Designing a nanobody against CbpM

The surface our nanobody covers lies mainly along a helix near the C-terminus of CbpM, the chaperone modulatory protein of Coxiella burnetii. This stretch is acidic at one end and offers arginines and a phenylalanine toward the other.

The target sequence: MTKQIIKGIIIERSSPLKIDELSQAVHLRREIIIEMVEHRLIEPEGSSPTSWKFDNVCLKRAKIAASFYRDLEINMPGIAIALDLLDKIEHLEQRLRTLERFENQE

The starting nanobody: EVQLVESGGGLVQAGGSLRLSCAASGFVYGIYQRDWYRQAPGKQRVVVASITDWGEDEYSNSVKGRFTISRDNAKNTVYLQMNSLKPEDTAVYYCAADPSYLMYDPQTYWGQGTQVTVSS

Computed backbone of the complex, before any changes:
Amino acid sequence: MTKQIIKGIIIERSSPLKIDELSQAVHLRREIIIEMVEHRLIEPEGSSPTSWKFDNVCLKRAKIAASFYRDLEINMPGIAIALDLLDKIEHLEQRLRTLERFENQE
Amino acid sequence: EVQLVESGGGLVQAGGSLRLSCAASGFVYGIYQRDWYRQAPGKQRVVVASITDWGEDEYSNSVKGRFTISRDNAKNTVYLQMNSLKPEDTAVYYCAADPSYLMYDPQTYWGQGTQVTVSS
């Protein structure tokens, strides 16, 4: 019963999360989520913490940021640098995958 | 679970156009690179178009200049505009999604395919 409800919530990842839902998903207090937004680690839609809507990109970034914050004890500016580097790695990996796929079949 | 559903295939005369759509659902925690593949009878499945999350598109030489891939991230949908169709474009067309390199899910997800038949 409870597993199916939890899966249902997870499966609906196309629905934006409110701050309390994000706080629960990444296991950090609201104050830390607010600090992440203030440092632009995540950029929700909306003008205030009660109106913020966090999409799937925000959720992914918040989970990574939370790991750096909680497990590695990195400060917010350091996390911002780390997230930028991870974005660059992902971009380069997608470009590499694309080029290899077309090269290998042409 | 990740699901991809293609639509828009059909029978068309050579020189004609079709627009394929691939709607996605169930993307968990991520950005997915999106591709179109095709498989002619008795042939291997081959990539014809790819698009990164940054909108960078790439095409096989056989379709370059005739096909255009695009994406609408708000709808989790990618499109393949196919112009100047030739009989050799006849195939089952599949959309694919690759998870982020940094995600814990290494597999490519595939749709069911949509038939495109180009008559002379």

Numbering runs sequentially along each chain, with no antibody scheme. At the outset, the binder's CDR3 meets target L86, E90 and E93, its CDR2 lies over target H91 and R95, and its framework covers target F102 and Q105. Binder D35 and D98 form salt bridges with target R101. All structures and binding effects here, however believable, are computed rather than measured. Each step edits the best design so far, which we call the reference.

1. We begin with W to N at position 54, in CDR2, where the tryptophan rests against target E90 and H91. The edit is expected to reduce affinity, so we keep the starting design. No reliable pose emerges, though a small amide plausibly cannot replace a broad ring against the histidine.

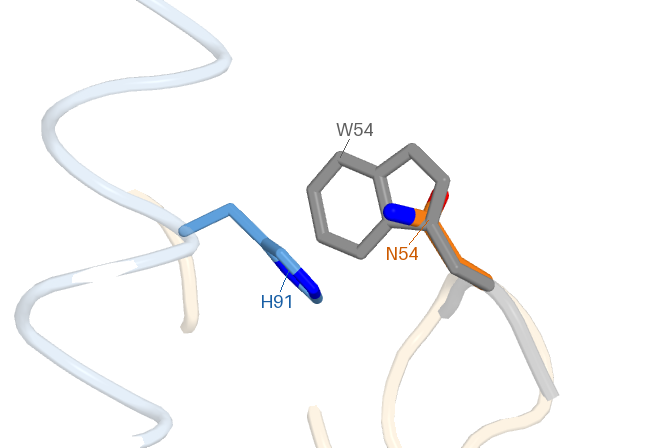
W to N at position 54 near target H91, with the old binder overlaid on the new pose, the old side chain gray, the new orange and the target blue. Each close-up shows one of several predicted models, with close polar atoms joined by dashes; the text follows the consensus of the predictions, so the two can differ.

2. Next come W to Y at position 54, P to V at position 99 and S to G at position 100. The tryptophan touches target E90 and H91, the proline grazes target R97, and the serine hydrogen-bonds to E90. Predicted affinity is about unchanged, and the reference stays. The pose shifts and glycine loses the hydrogen bond, but tyrosine still covers H91, suggesting that another aromatic ring can serve here.

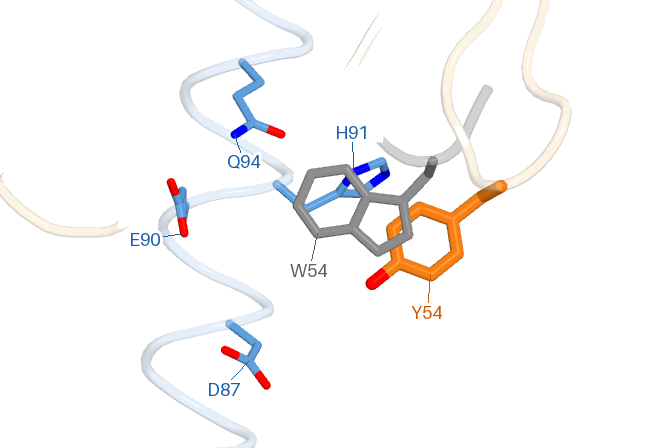
W to Y at position 54, with target D87, E90, H91 and Q94.

3. Now take Y to K at position 32, in CDR1, and M to Y at position 103, in CDR3. The old tyrosine has no steady contact, and the methionine only brushes target K60. This pair is expected to enhance affinity and becomes the reference. In a shifted pose, binder K32 lies against target E90, while binder Y103 packs against target K60, R61 and I64 and hydrogen-bonds to R61. Charge complementarity and the ring's reach onto another helix may both help.

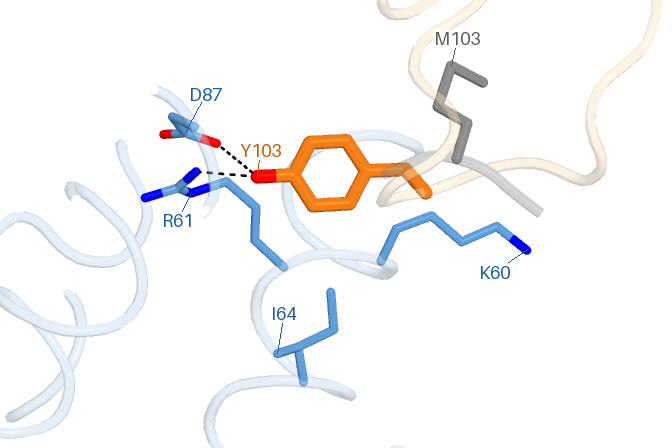
M to Y at position 103, old binder overlaid on the new pose, with target K60, R61, I64 and D87.

4. The edit T to R at position 108 replaces a CDR3 residue with no regular target partner. Expected affinity hardly moves, and the reference holds. The arginine sits near target R101, a like charge; new contacts from the binder's N-terminus may offset that repulsion.

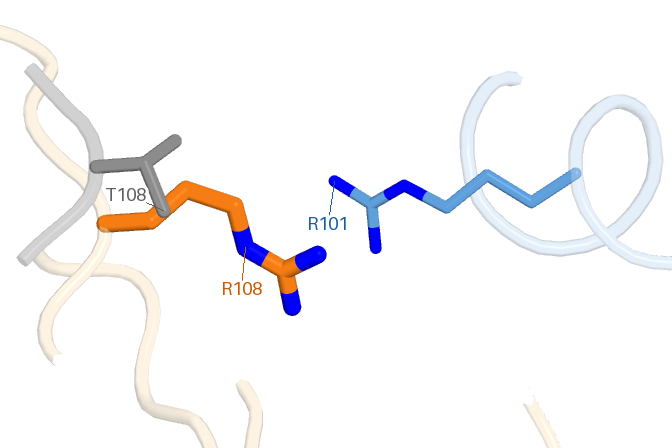
T to R at position 108, with target R101.

5. Here we have K to A at position 32 and Y to M at position 59. The lysine leans on target E90, while the CDR2 tyrosine skims target F102. Together they are expected to reduce affinity sharply, and neither is kept. No dependable pose remains. Losing the positive charge beside E90 is a reasonable suspect, but the edits are not separated.

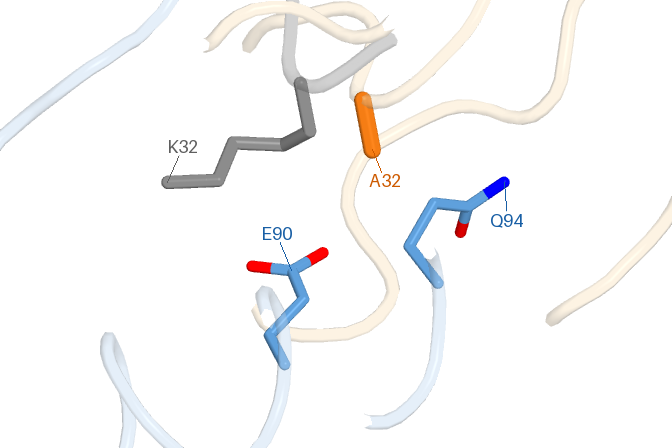
K to A at position 32, with target E90 and Q94.

6. Consider D to P at position 105, a CDR3 site without lasting target contact. It is expected to enhance affinity slightly, and we carry it forward. Proline makes no steady contact either, so the contacts do not explain the gain; perhaps it stiffens the loop.

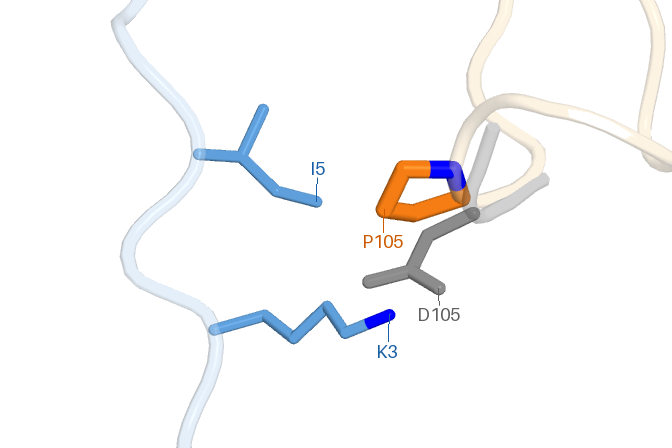
D to P at position 105, with target K3 and I5.

7. With Y to E at position 101, we replace a CDR3 residue that hydrogen-bonds to target E93 and holds target E90 through packing and a backbone hydrogen bond. The prediction is for similar affinity, so tyrosine stays. Glutamate keeps the backbone bond and forms a salt bridge with target R97, apparently an even trade.

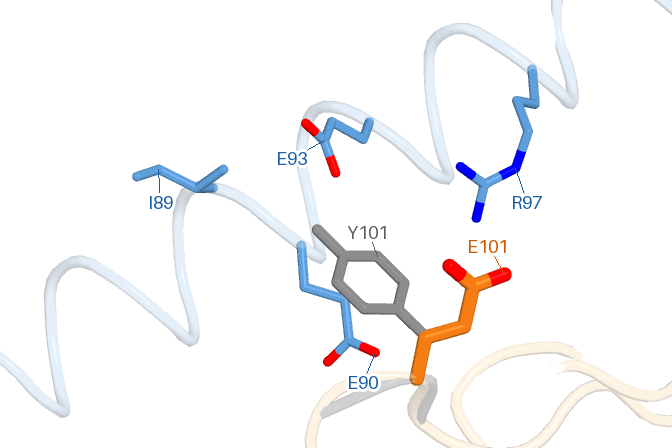
Y to E at position 101, with target I89, E90, E93 and R97.

8. Also in CDR3 is D to H at position 98. In this reference, the aspartate only brushes target Q94 and R101. No real change in affinity is expected, and the edit is dropped. Histidine touches the same residues just as lightly, which may be why it matters so little.

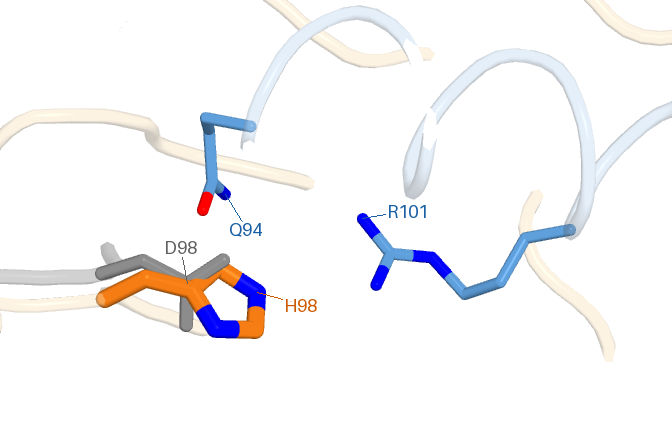
D to H at position 98, with target Q94 and R101.

9. This step combines V to T at position 28, D to S at position 53 and T to R at position 108. Only the aspartate, in CDR2, has a contact, a faint one with target H91. The combination is expected to reduce affinity greatly and is discarded. The pose is too uncertain to explain why, although binder D53 might support its loop's shape.

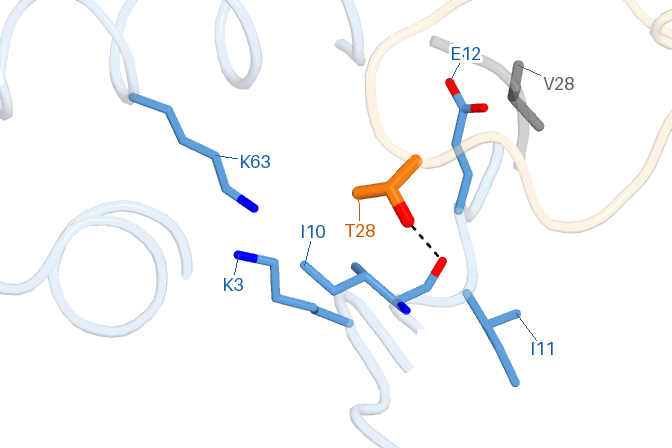
V to T at position 28, old binder overlaid on the new pose, with target K3, I10, I11, E12 and K63.

10. Now V to T at position 28 and T to R at position 108 accompany Y to S at position 29. Of the old residues, only this CDR1 tyrosine steadily touches the target, at D55 and V57. The set is expected to enhance affinity, giving a new reference. Serine merely grazes those residues, binder T28 has no steady partner, and binder R108 approaches target R101. Elsewhere, binder E56 and D98 gain salt bridges to target R95 and R101, respectively. The smaller residue may let the binder settle better, though it is not tested alone. The comparison also casts suspicion on the position 53 edit in step 9.

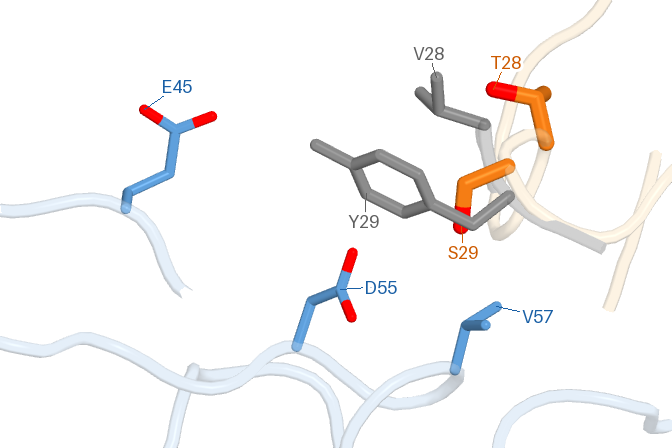
Y to S at position 29 and V to T at position 28, with target E45, D55 and V57.

11. Within CDR3, we make S to G at position 100, Y to E at position 101 and Q to E at position 107. The serine hydrogen-bonds to target E90, the tyrosine engages target E90 and E93, and the glutamine skims target I10. We expect these edits to reduce affinity substantially, so the reference stands. The pose shifts, the serine's bond disappears, binder E101 sits near target E93, and binder E107 finds no partner. Since the first two edits were tolerated in other settings, the cost may come from combining lost anchoring with added negative charge.

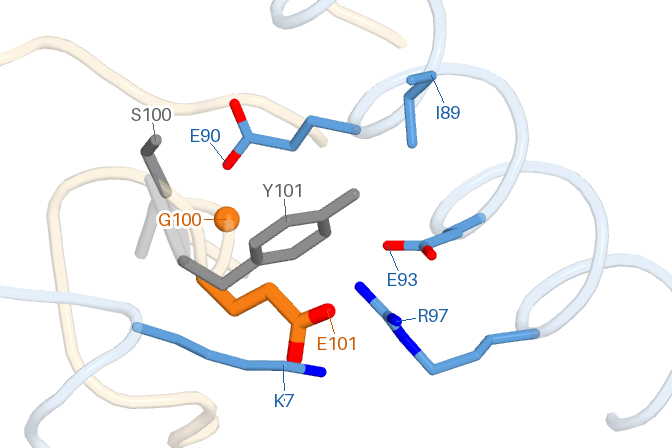
Y to E at position 101 and S to G at position 100, with target K7, I89, E90, E93 and R97.

12. Our next edits are S to V at position 50, E to W at position 56 and Y to R at position 109. The serine touches target F102, the glutamate bonds with target H91 and R95, and the tyrosine rests on target I10. They are expected to reduce affinity and are set aside. In a shifted pose, valine and tryptophan add packing against target T98, while arginine loses I10. Salt bridges from binder position 56 to R95 and from binder D35 to target R101 vanish, possibly outweighing that packing.

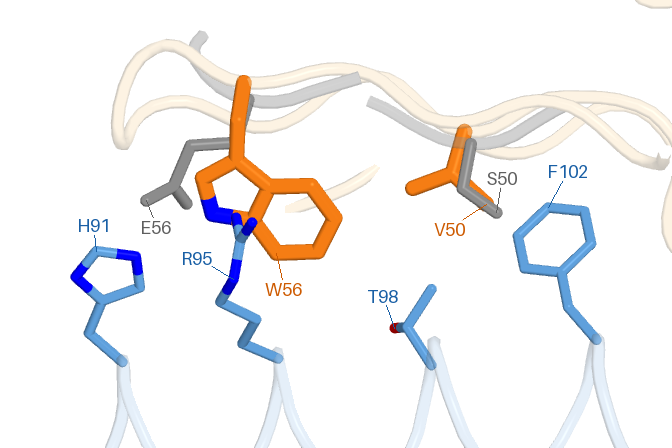
E to W at position 56 and S to V at position 50, with target H91, R95, T98 and F102.

13. Take Y to E at position 101, Y to G at position 104 and Q to D at position 107. On the target, the first tyrosine holds E90 and E93, the second meets K60, and the glutamine brushes I10. Predicted affinity stays roughly level, and so we keep the reference. The pose moves: glutamate pairs with target R97 despite nearby E93, glycine's backbone bonds to K60, and aspartate engages the target's N-terminal segment. These gains may balance the lost aromatic packing.

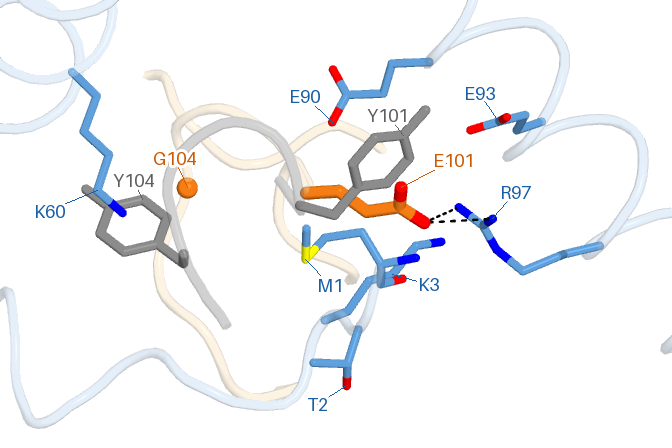
Y to E at position 101 and Y to G at position 104, with target M1, T2, K3, K60, E90, E93 and R97.

14. We turn to W to Y at position 54, E to M at position 58 and S to R at position 100. Tryptophan covers target H91, glutamate pairs with target R95 while touching L99 and F102, and serine bonds to target E90. The result is expected to reduce affinity and is not retained. Tyrosine and methionine preserve the packing, but position 58 loses its salt bridge and the pose shifts. Arginine pairs with target D87 and E90, yet approaches target R61. The lost bridge or that repulsion could be responsible.

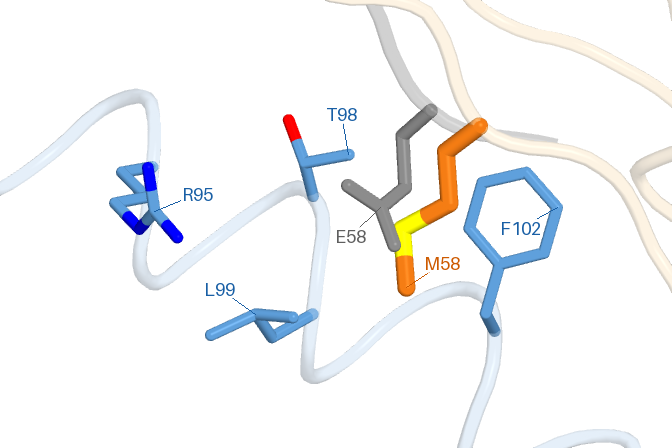
E to M at position 58, with target R95, T98, L99 and F102.

15. Acids become amides with E to N at position 56 and D to Q at position 98. The glutamate bonds with target H91 and R95, the aspartate with target Q94 and R101. This exchange is expected to reduce affinity, so the acids remain. Asparagine still contacts H91 and R95, glutamine just grazes Q94, and neither forms a salt bridge. Lost charge pairing seems the likely cause, perhaps mostly at position 56, since histidine was tolerated at 98 in an earlier reference.

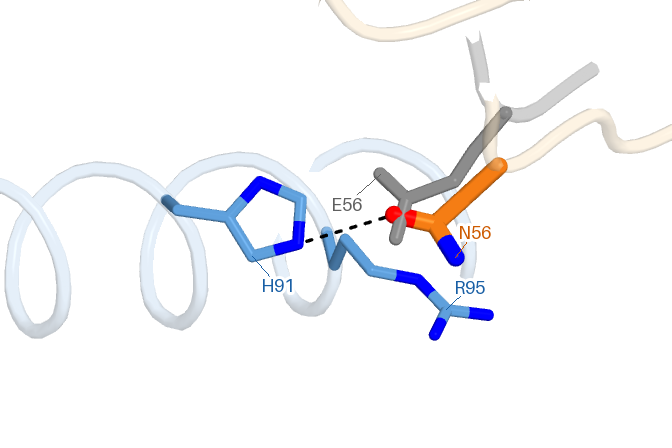
E to N at position 56, with target H91 and R95.

16. Then come F to L at position 27 and Y to F at position 109. The CDR1 phenylalanine lacks a steady partner, and the tyrosine lies against target I10. Affinity is predicted to be much the same, leaving the reference in place. Leucine reaches target E12, R13 and S14, while the new phenylalanine skims target T2. Contacts in this N-terminal region seem to count for little.

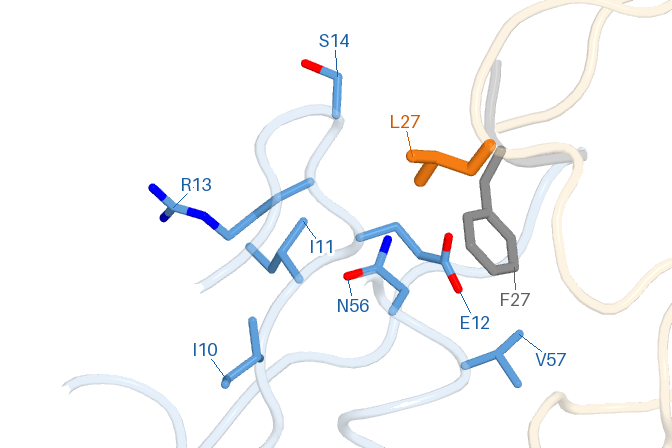
F to L at position 27, with target I10 through S14, N56 and V57.

17. Now consider Q to Y at position 33, S to H at position 50 and Y to L at position 103. Glutamine hydrogen-bonds to target Q94 and T98, serine touches target F102, and tyrosine lies across target V57, K60, R61 and I64. These edits are expected to reduce affinity markedly, and none is adopted. Without a trustworthy pose, we can only infer that larger rings crowd the main helix, or that leucine forfeits the tyrosine's hydrogen bond to R61.

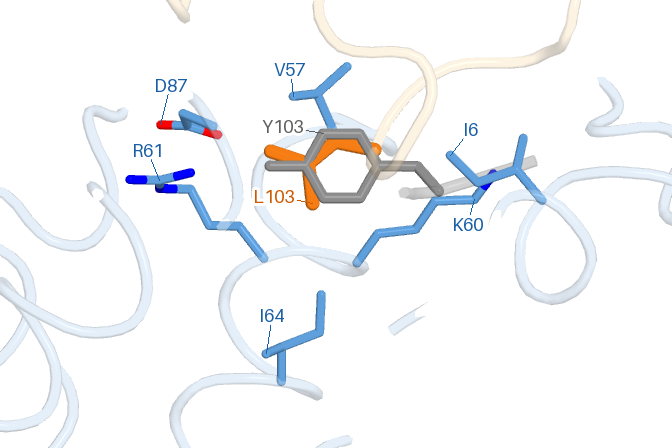
Y to L at position 103, with target I6, V57, K60, R61, I64 and D87.

The best design overall is the reference from step 10: EVQLVESGGGLVQAGGSLRLSCAASGFTSGIKQRDWYRQAPGKQRVVVASITDWGEDEYSNSVKGRFTISRDNAKNTVYLQMNSLKPEDTAVYYCAADPSYLYYPPQRYWGQGTQVTVSS

It carries T28, S29, K32, Y103, P105 and R108. Together, these edits are expected to enhance affinity greatly over the start, although the modelled interface is only moderately confident.

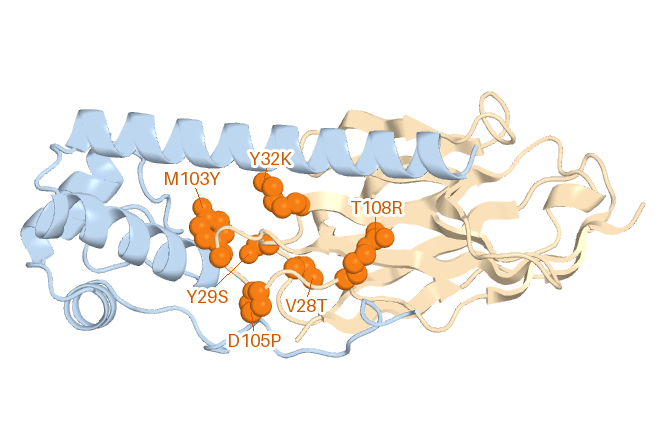
The final complex, with the target pale blue, the binder pale orange and side chains that differ from the start as orange spheres.

So what does CbpM want from a binder? The predictions favor matching the charges along its helix: binder K32 and the hydroxyl of S100 beside target E90, binder acids at 56 and 58 for target R95, and binder D35 and, less critically, D98 for target R101. They favor an aromatic ring at binder 54 against target H91, and tyrosine at 103 reaching target R61 and its neighbours. Binder Q33 supplies hydrogen bonds at the centre, while framework valines 46 and 47 cover the helix's end. A small residue at binder 29 may help, and proline at 105 adds a little.

The predictions disfavor designs that remove the binder's charges at 32, 53, 56 or 58, or add bulk at 33 and 50, though these warnings all come from combined edits. Extra contacts with the target's N-terminal segment bring no consistent predicted benefit.